# Minibinder variants against the DOG1 domain of rice TGAL4

The target is the DOG1 domain of transcription factor TGAL4 from Oryza sativa subsp. japonica.

Target sequence: AAMFDVDYARWLEEDSQRMAELHGGLHAHLPDSDLRAIVDDTLTHYDHLFNLKGMAAKADVFHLITGMWATPAERCFLWMGGFRPSELLKTLTPQLDPLTEQQVVGICNLQQSSQQAEEALSQGLDQLHQSLAETVAGGSPLDDPNVGSFMGHMAIALGQLSNLEGFVIQADNLRQQTIHQMHRILTVRQAARCFLAIGEYHNRLRALSSLWASR

Starting binder: RSEEEEDDIEFAGLSPEEREYLKLKKRVRRYLKNAYEFVEKVGESSDELKSQLKRIYDRYVKND

Predicted starting complex, target first:
Amino acid sequence: AAMFDVDYARWLEEDSQRMAELHGGLHAHLPDSDLRAIVDDTLTHYDHLFNLKGMAAKADVFHLITGMWATPAERCFLWMGGFRPSELLKTLTPQLDPLTEQQVVGICNLQQSSQQAEEALSQGLDQLHQSLAETVAGGSPLDDPNVGSFMGHMAIALGQLSNLEGFVIQADNLRQQTIHQMHRILTVRQAARCFLAIGEYHNRLRALSSLWASR
Amino acid sequence: RSEEEEDDIEFAGLSPEEREYLKLKKRVRRYLKNAYEFVEKVGESSDELKSQLKRIYDRYVKND
């Protein structure tokens, strides 16, 4: 938990640099080849975040799910330890005008497929949360002296915990895929605007959290 | 006071969902402590399951 928070703070500092490069590149009207390098670096920057979160999920999945690493306003919009892809796409799409008809269809399809995956993951996580809670609440290992029965119960509990970690990792995979698919659908300039909008959205949430704390 | 009442005090100010997951973590940690003690007492078990338990215990109980 503490390790992830340190790594995440460092990632956020890099995020500020990437946002400055995107903003500057768009306003300087850089040629596509130069802008593409900045966009590709921003993709790598997000891939790094998902790698950090993957390690954190294997260290303490509850830290990711509860969002204790995020500010209060950000926590209001967390879904399984991060943004909900379909809601992010819905928020971003109006900021990407103009889009071709083909791009609109592509983003719509991505939003729909993401939403279907999100619903399946949410249902699975809810069921697993309930099952794990029942497993660990009802049975103290010391209440049953039968070694074989206890070892079976323990194997179930450890498997359920591992599966909980797996669901959070799968949600991150969906987030990562969504970002990469948007990059594939959009032109270089549109992608630069998209990634800048993502960063600005999260910066506004963090700023709102600071205002709440100062009151 | 009851365990539920202590949890309500400890996690005051968190959303219901956040609170439920923190309660779950607390129960998982307790389960892992009890399981680890039992496995150490018995002395015979599957090496793979015992290794899995130790890795998970270290992550959630020893190193938290």
């Amino acid at each position: 938990a503490a390790m992830f928070d340190v790594d995440y703070a460092r990632w956020l500092e890099e995020d500020s640099q990437r946002m400055a490069e995107l903003h500057g590149g768009l306003h300087a009207h850089l040629p596509d080849s130069d802008l593409r390098a900045i966009v590709d670096d921003t993709l790598t920057h997000y891939d790094h975040l998902f790698n950090l979160k993957g390690m954190a999920a294997k260290a303490d999945v509850f830290h990711l799910i509860t969002g204790m690493w995020a500010t209060p306003a950000e926590r209001c919009f967390l879904w399984m330890g991060g943004f909900r892809p379909s809601e992010l796409l819905k928020t971003l799409t109006p900021q990407l005008d103009p889009l071709t008809e083909q791009q609109v269809v592509g983003i719509c399809n991505l939003q729909q497929s993401s939403q279907q995956a999100e619903e399946a993951l949410s249902q699975g996580l809810d069921q697993l949360h309930q099952s794990l809670a029942e497993t660990v609440a009802g049975g103290s290992p010391l209440d049953d002296p039968n070694v074989g029965s206890f070892m079976g119960h323990m194997a179930i509990a450890l498997g359920q915990l591992s599966n909980l970690e797996g669901f959070v990792i799968q949600a991150d995979n969906l987030r990562q895929q969504t970002i990469h698919q948007m990059h594939r659908i959009l032109t270089v300039r549109q992608a630069a605007r998209c990634f800048l909008a993502i960063g600005e959205y999260h910066n506004r949430l963090r700023a709102l959290s600071s205002l709440w704390a100062s009151r | 006071r009851s365990e539920e009442e202590e949890d309500d005090i400890e996690f005051a100010g968190l959303s219901p969902e956040e609170r439920e997951y923190l309660k779950l973590k607390k129960r998982v940690r307790r389960y892992l402590k009890n399981a680890y003690e039992f496995v150490e007492k018995v002395g015979e078990s599957s090496d793979e399951l015992k290794s899995q338990l130790k890795r998970i215990y270290d992550r959630y109980v020893k190193n938290d």

All structures and binding outcomes here are computed, not measured.

## Binder helices 2 and 3

The first variant, L49D + R59K, is predicted to bind about as tightly as the starting design, which remains the incumbent, or best design so far. Binder L49 lies against target M151, M154 and A155, whereas aspartate reaches only M151. At binder position 59, lysine keeps arginine's positive charge, its salt bridge to target E165 and its hydrogen bond to the backbone of target K58.

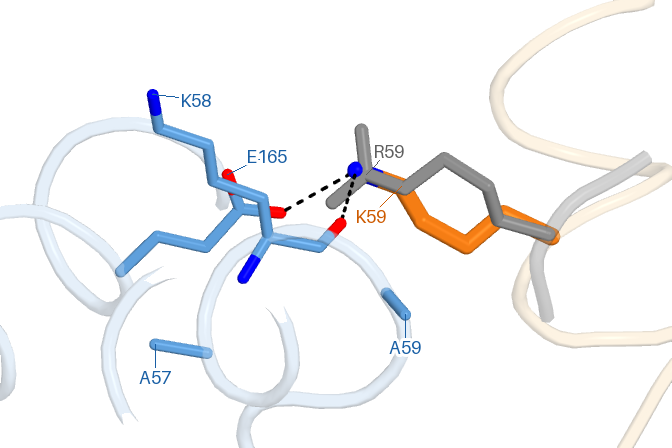
R59K near target K58, A59 and E165, with the old side chain gray, the new one orange and target residues blue. Each close-up shows one of several predicted models, with close polar atoms joined by dashes; the text goes by what most predictions agree on, which may be fewer bonds.

E18D + Y21I + D64H is expected to be a far weaker binder and is set aside. In the incumbent, binder E18 forms a salt bridge with target R75, binder Y21 rests against target F62, I65, L125 and H129, and binder D64 sits near the like-charged target D60. The variant cannot be placed reliably on the target. Losing the broad aromatic ring is a plausible cause, but that edit is not isolated.

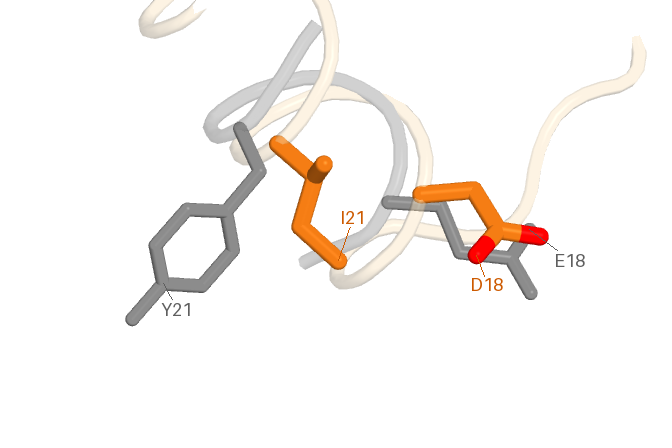
Y21I and E18D, with the incumbent overlaid on the variant's pose.

With E18D + L49V, predicted binding is essentially unchanged, and the incumbent stays. The shorter binder D18 gives up the salt bridge to target R75 and touches target T66, while binder V49 keeps target M151 and A155 but misses M154. Since E18D is tolerated here, the preceding loss more likely involves Y21I or D64H.

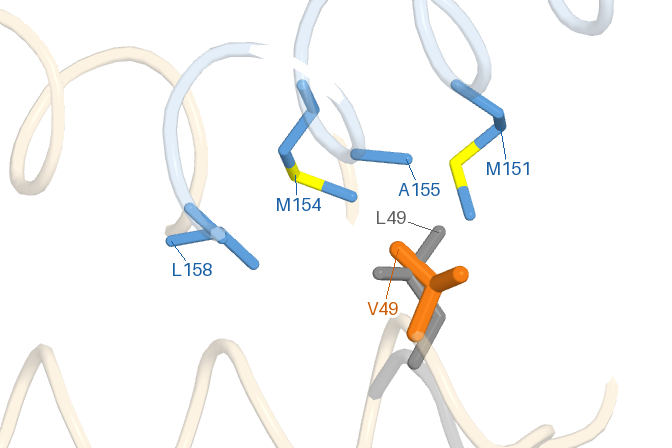
L49V beside target M151, M154, A155 and L158.

Y31S + Q52V is predicted to bind far more weakly and is not kept. Binder Y31 sits among target V136, P141, H153, M154 and A157, hydrogen bonding to H153 and the M154 backbone, while binder Q52 meets only target L158. No dependable arrangement emerges for the variant. Serine is much too small to fill the tyrosine's space, making it the likelier cause.

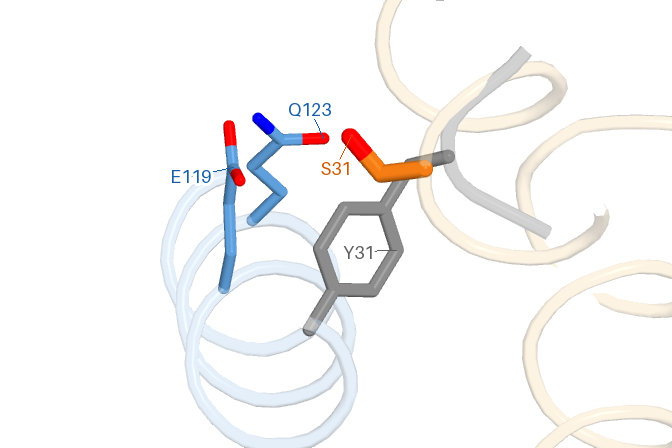
Y31S with target E119 and Q123, the incumbent superimposed on the variant's pose.

## Binder loops and the surface around target L158

S45G + Q52A is expected to be a stronger binder and becomes the incumbent. Both edits trim side chains, leaving binder G45 only grazing target M151 and binder A52 only grazing target L158, where each position had fuller contact. Binder V39 gains contact with target M151. Glycine might ease the loop's turn and alanine might favor the helix, but the contacts do not explain the gain.

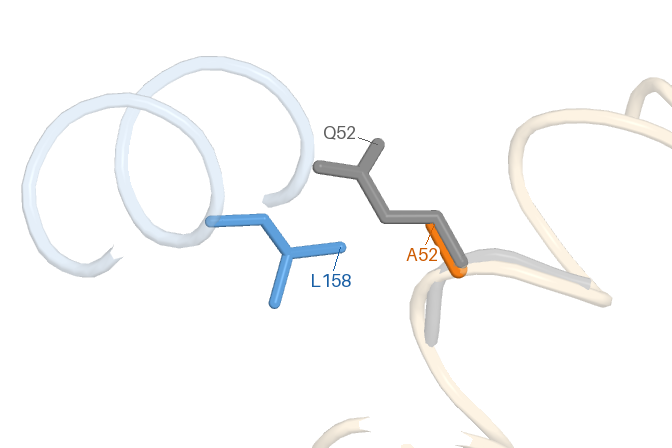
Q52A next to target L158.

L14Y + E44A makes no appreciable difference to predicted binding, so neither edit is carried forward. Binder Y14 reaches target M68 from a loop where leucine had no consistent partner. Binder E44 leans on target V147, whereas alanine just brushes V147 and M151. Small gains and losses may cancel.

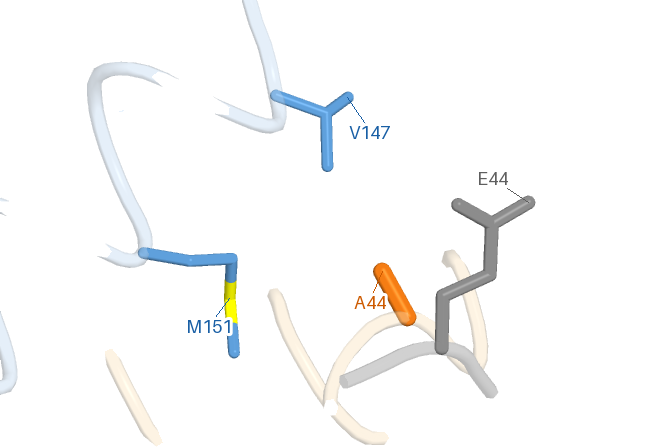
E44A near target V147 and M151.

The variant E20K + I56Y is predicted to bind slightly more tightly and takes over as the incumbent. Binder E20 scarcely reaches target H129; lysine lies against it and forms a salt bridge with target D126. Binder I56 contacts only target L158, while the longer tyrosine extends to target L161 and E165, hydrogen bonding to the latter. The complementary charge, the wider coverage or both could account for the gain.

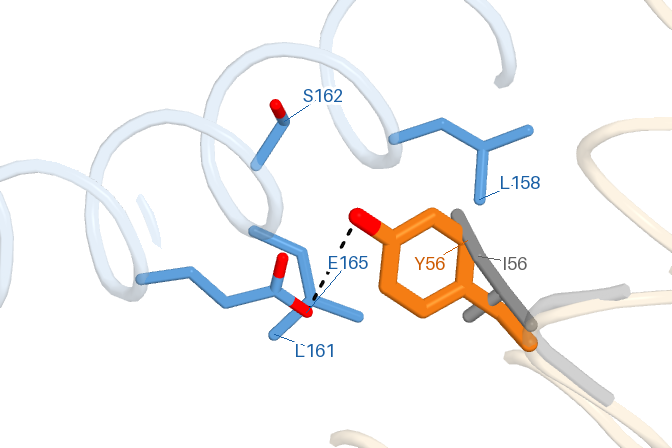
I56Y alongside target L158, L161, S162 and E165.

For L49I + A52I, expected binding is level with the incumbent, which is retained. Binder I52 makes fuller contact with target L158 than alanine does, and binder I49 keeps target M151 and M154 but loses A155. Extra hydrophobic bulk opposite target L158 brings no evident benefit in this pairing.

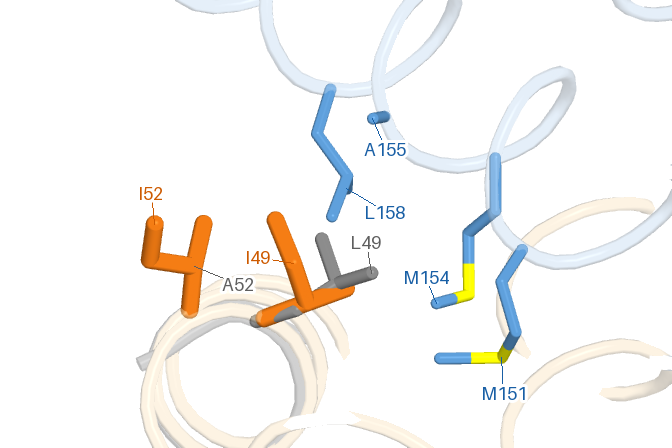
L49I and A52I facing target M151, M154, A155 and L158.

V42N + E44V + A52E is predicted to bind neither more tightly nor more weakly, leaving the incumbent in place. Binder N42 loses valine's contact with target V147, while binder V44 retains V147 and adds target M151. Binder E52 reaches target L158 as isoleucine did, suggesting that this position accepts quite different chemistries.

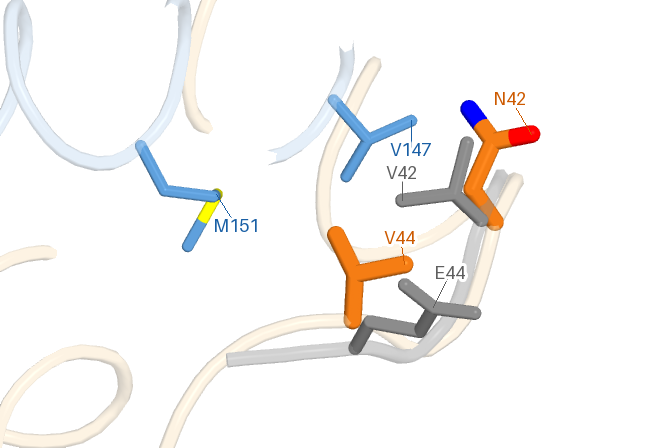
E44V and V42N with target V147 and M151.

## The regions around target F62 and E165

L24V + R59Y is expected to be a comparable binder and is not adopted. Binder V24 keeps leucine's contacts with target F62, H129, L132 and A133. Binder Y59 still lies along target K58 and A59, but lacks arginine's backbone hydrogen bond and its salt bridge to target E165. Those bonds may be dispensable, or offset by new contacts such as binder R27 against target V136.

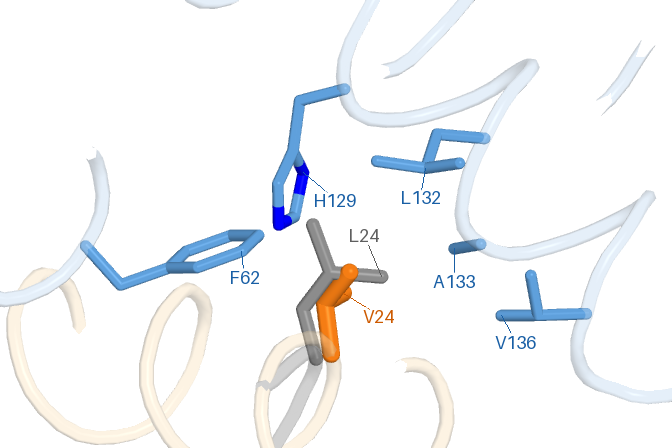
L24V among target F62, H129, L132, A133 and V136.

Under V42N + Y56F, predicted affinity holds steady, and the incumbent stands. Binder N42 again lets go of target V147. Binder F56 cannot hydrogen bond to target E165, yet its ring still covers target L158, L161 and E165 and also meets S162. Any benefit of tyrosine here therefore probably owes more to the ring than to the hydroxyl.

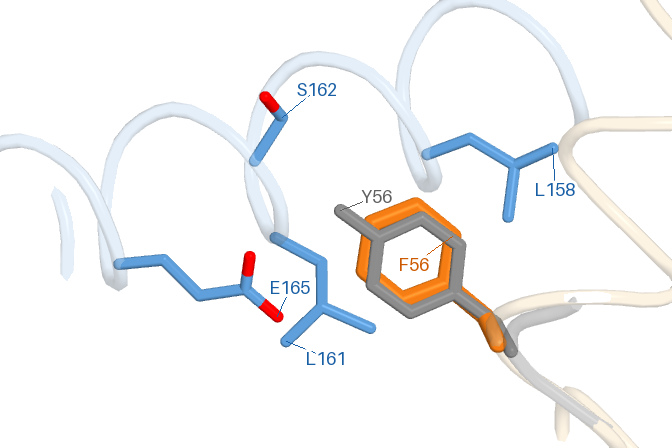
Y56F against target L158, L161, S162 and E165.

A52K + R59K is predicted to bind much like the incumbent and does not replace it. Binder K52 makes the contact with target L158 that alanine nearly misses. Binder K59 once more preserves the salt bridge to target E165 and the hydrogen bond to the target K58 backbone, as suits a conservative exchange.

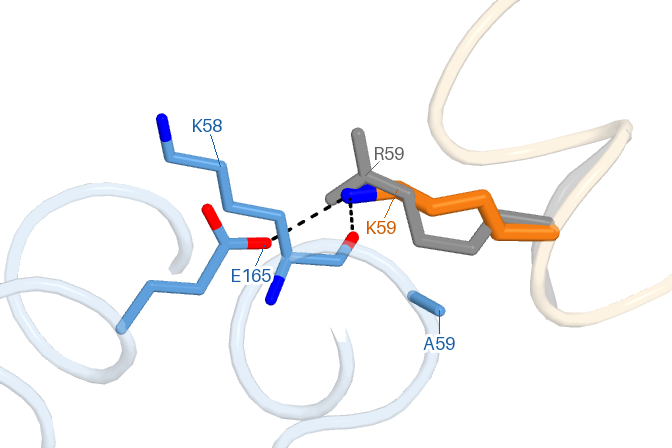
R59K beside target K58, A59 and E165.

L24I + L32S yields what is expected to be a far weaker binder, and both edits are dropped. In the incumbent, binder L24 nestles against target F62, H129, L132 and A133, while binder L32 only skims target L158 and L161. The variant's placement is too uncertain to read new contacts. Because valine, branched like isoleucine, is tolerated at binder position 24, suspicion falls on L32S. That leucine may support the binder's own fold, though the target contacts cannot settle this.

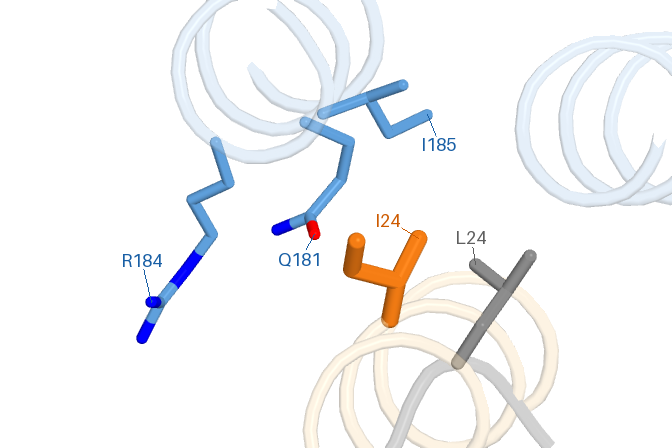
L24I with target Q181, R184 and I185, the incumbent overlaid on the variant's pose.

## Target M68 and the stretch from V136 to L158

L14Y + V42H + A52Q is predicted to bind slightly more tightly, making it the incumbent. Binder Y14 adds a contact with target M68, binder H42 keeps valine's contact with target V147, and the restored binder Q52 settles against target L158. Tyrosine suits a methionine neighbor, but L14Y gave no net gain alongside E44A, so no single edit can take the credit.

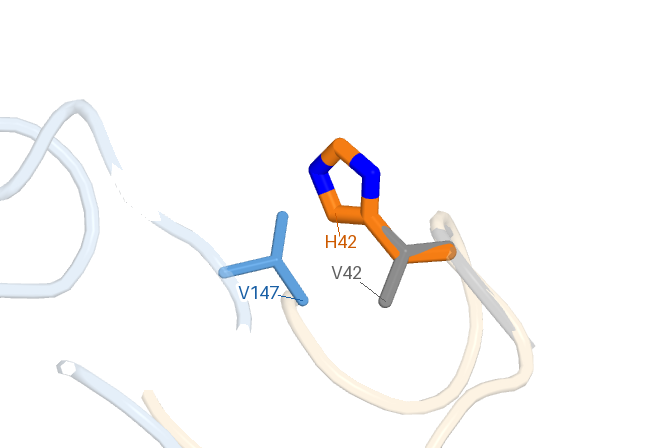
V42H next to target V147.

Y31F + L49E + Q52T is expected to be a slightly weaker binder, so the incumbent is kept. Binder F31 fills much the same site as tyrosine but loses the hydrogen bonds to target H153 and the M154 backbone. Binder E49 retains only target M151, and binder T52 still meets target L158. Since binder positions 49 and 52 tolerate other substitutions, the missing hydroxyl is a reasonable but unproven explanation.

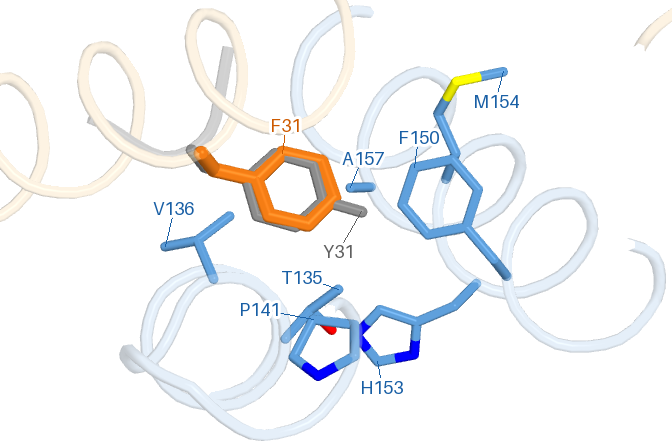
Y31F amid target V136, P141, F150, H153, M154 and A157.

## The whole interface

The best design overall carries L14Y + E20K + V42H + S45G + I56Y. It is predicted to bind far more tightly than the start, with a confidently modelled interface.

Final binder: RSEEEEDDIEFAGYSPEERKYLKLKKRVRRYLKNAYEFVEKHGEGSDELKSQLKRYYDRYVKND

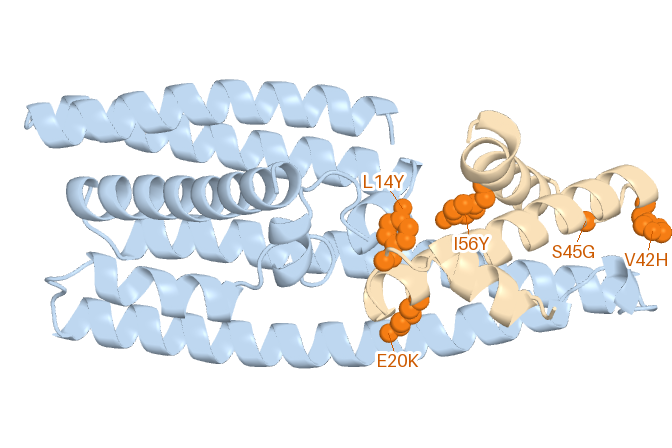
The final complex, with the target pale blue, the binder pale orange and side chains that differ from the start as orange spheres.

The predictions favor a binder whose helix 2 presents an aromatic and hydrophobic face. Binder Y21 and a leucine or valine at position 24 cover the patch around target F62 and H129. Binder Y31 supplies both a ring and hydrogen bonds at target H153 and M154. On helix 3, an aromatic residue at binder position 56 suits target L161 and E165. Lysine at binder position 20, opposite target D126, belongs to a favored combination, as do binder G45, Y14 and H42, though none is tested alone.

Binder positions 49, 52 and 59 appear permissive, and the salt bridges to target R75 and E165 can each be lost without a net predicted cost. The predictions argue against removing the ring at binder position 21 or 31, or putting a small polar residue in place of binder L32, although each of these warnings rests on a variant with several edits.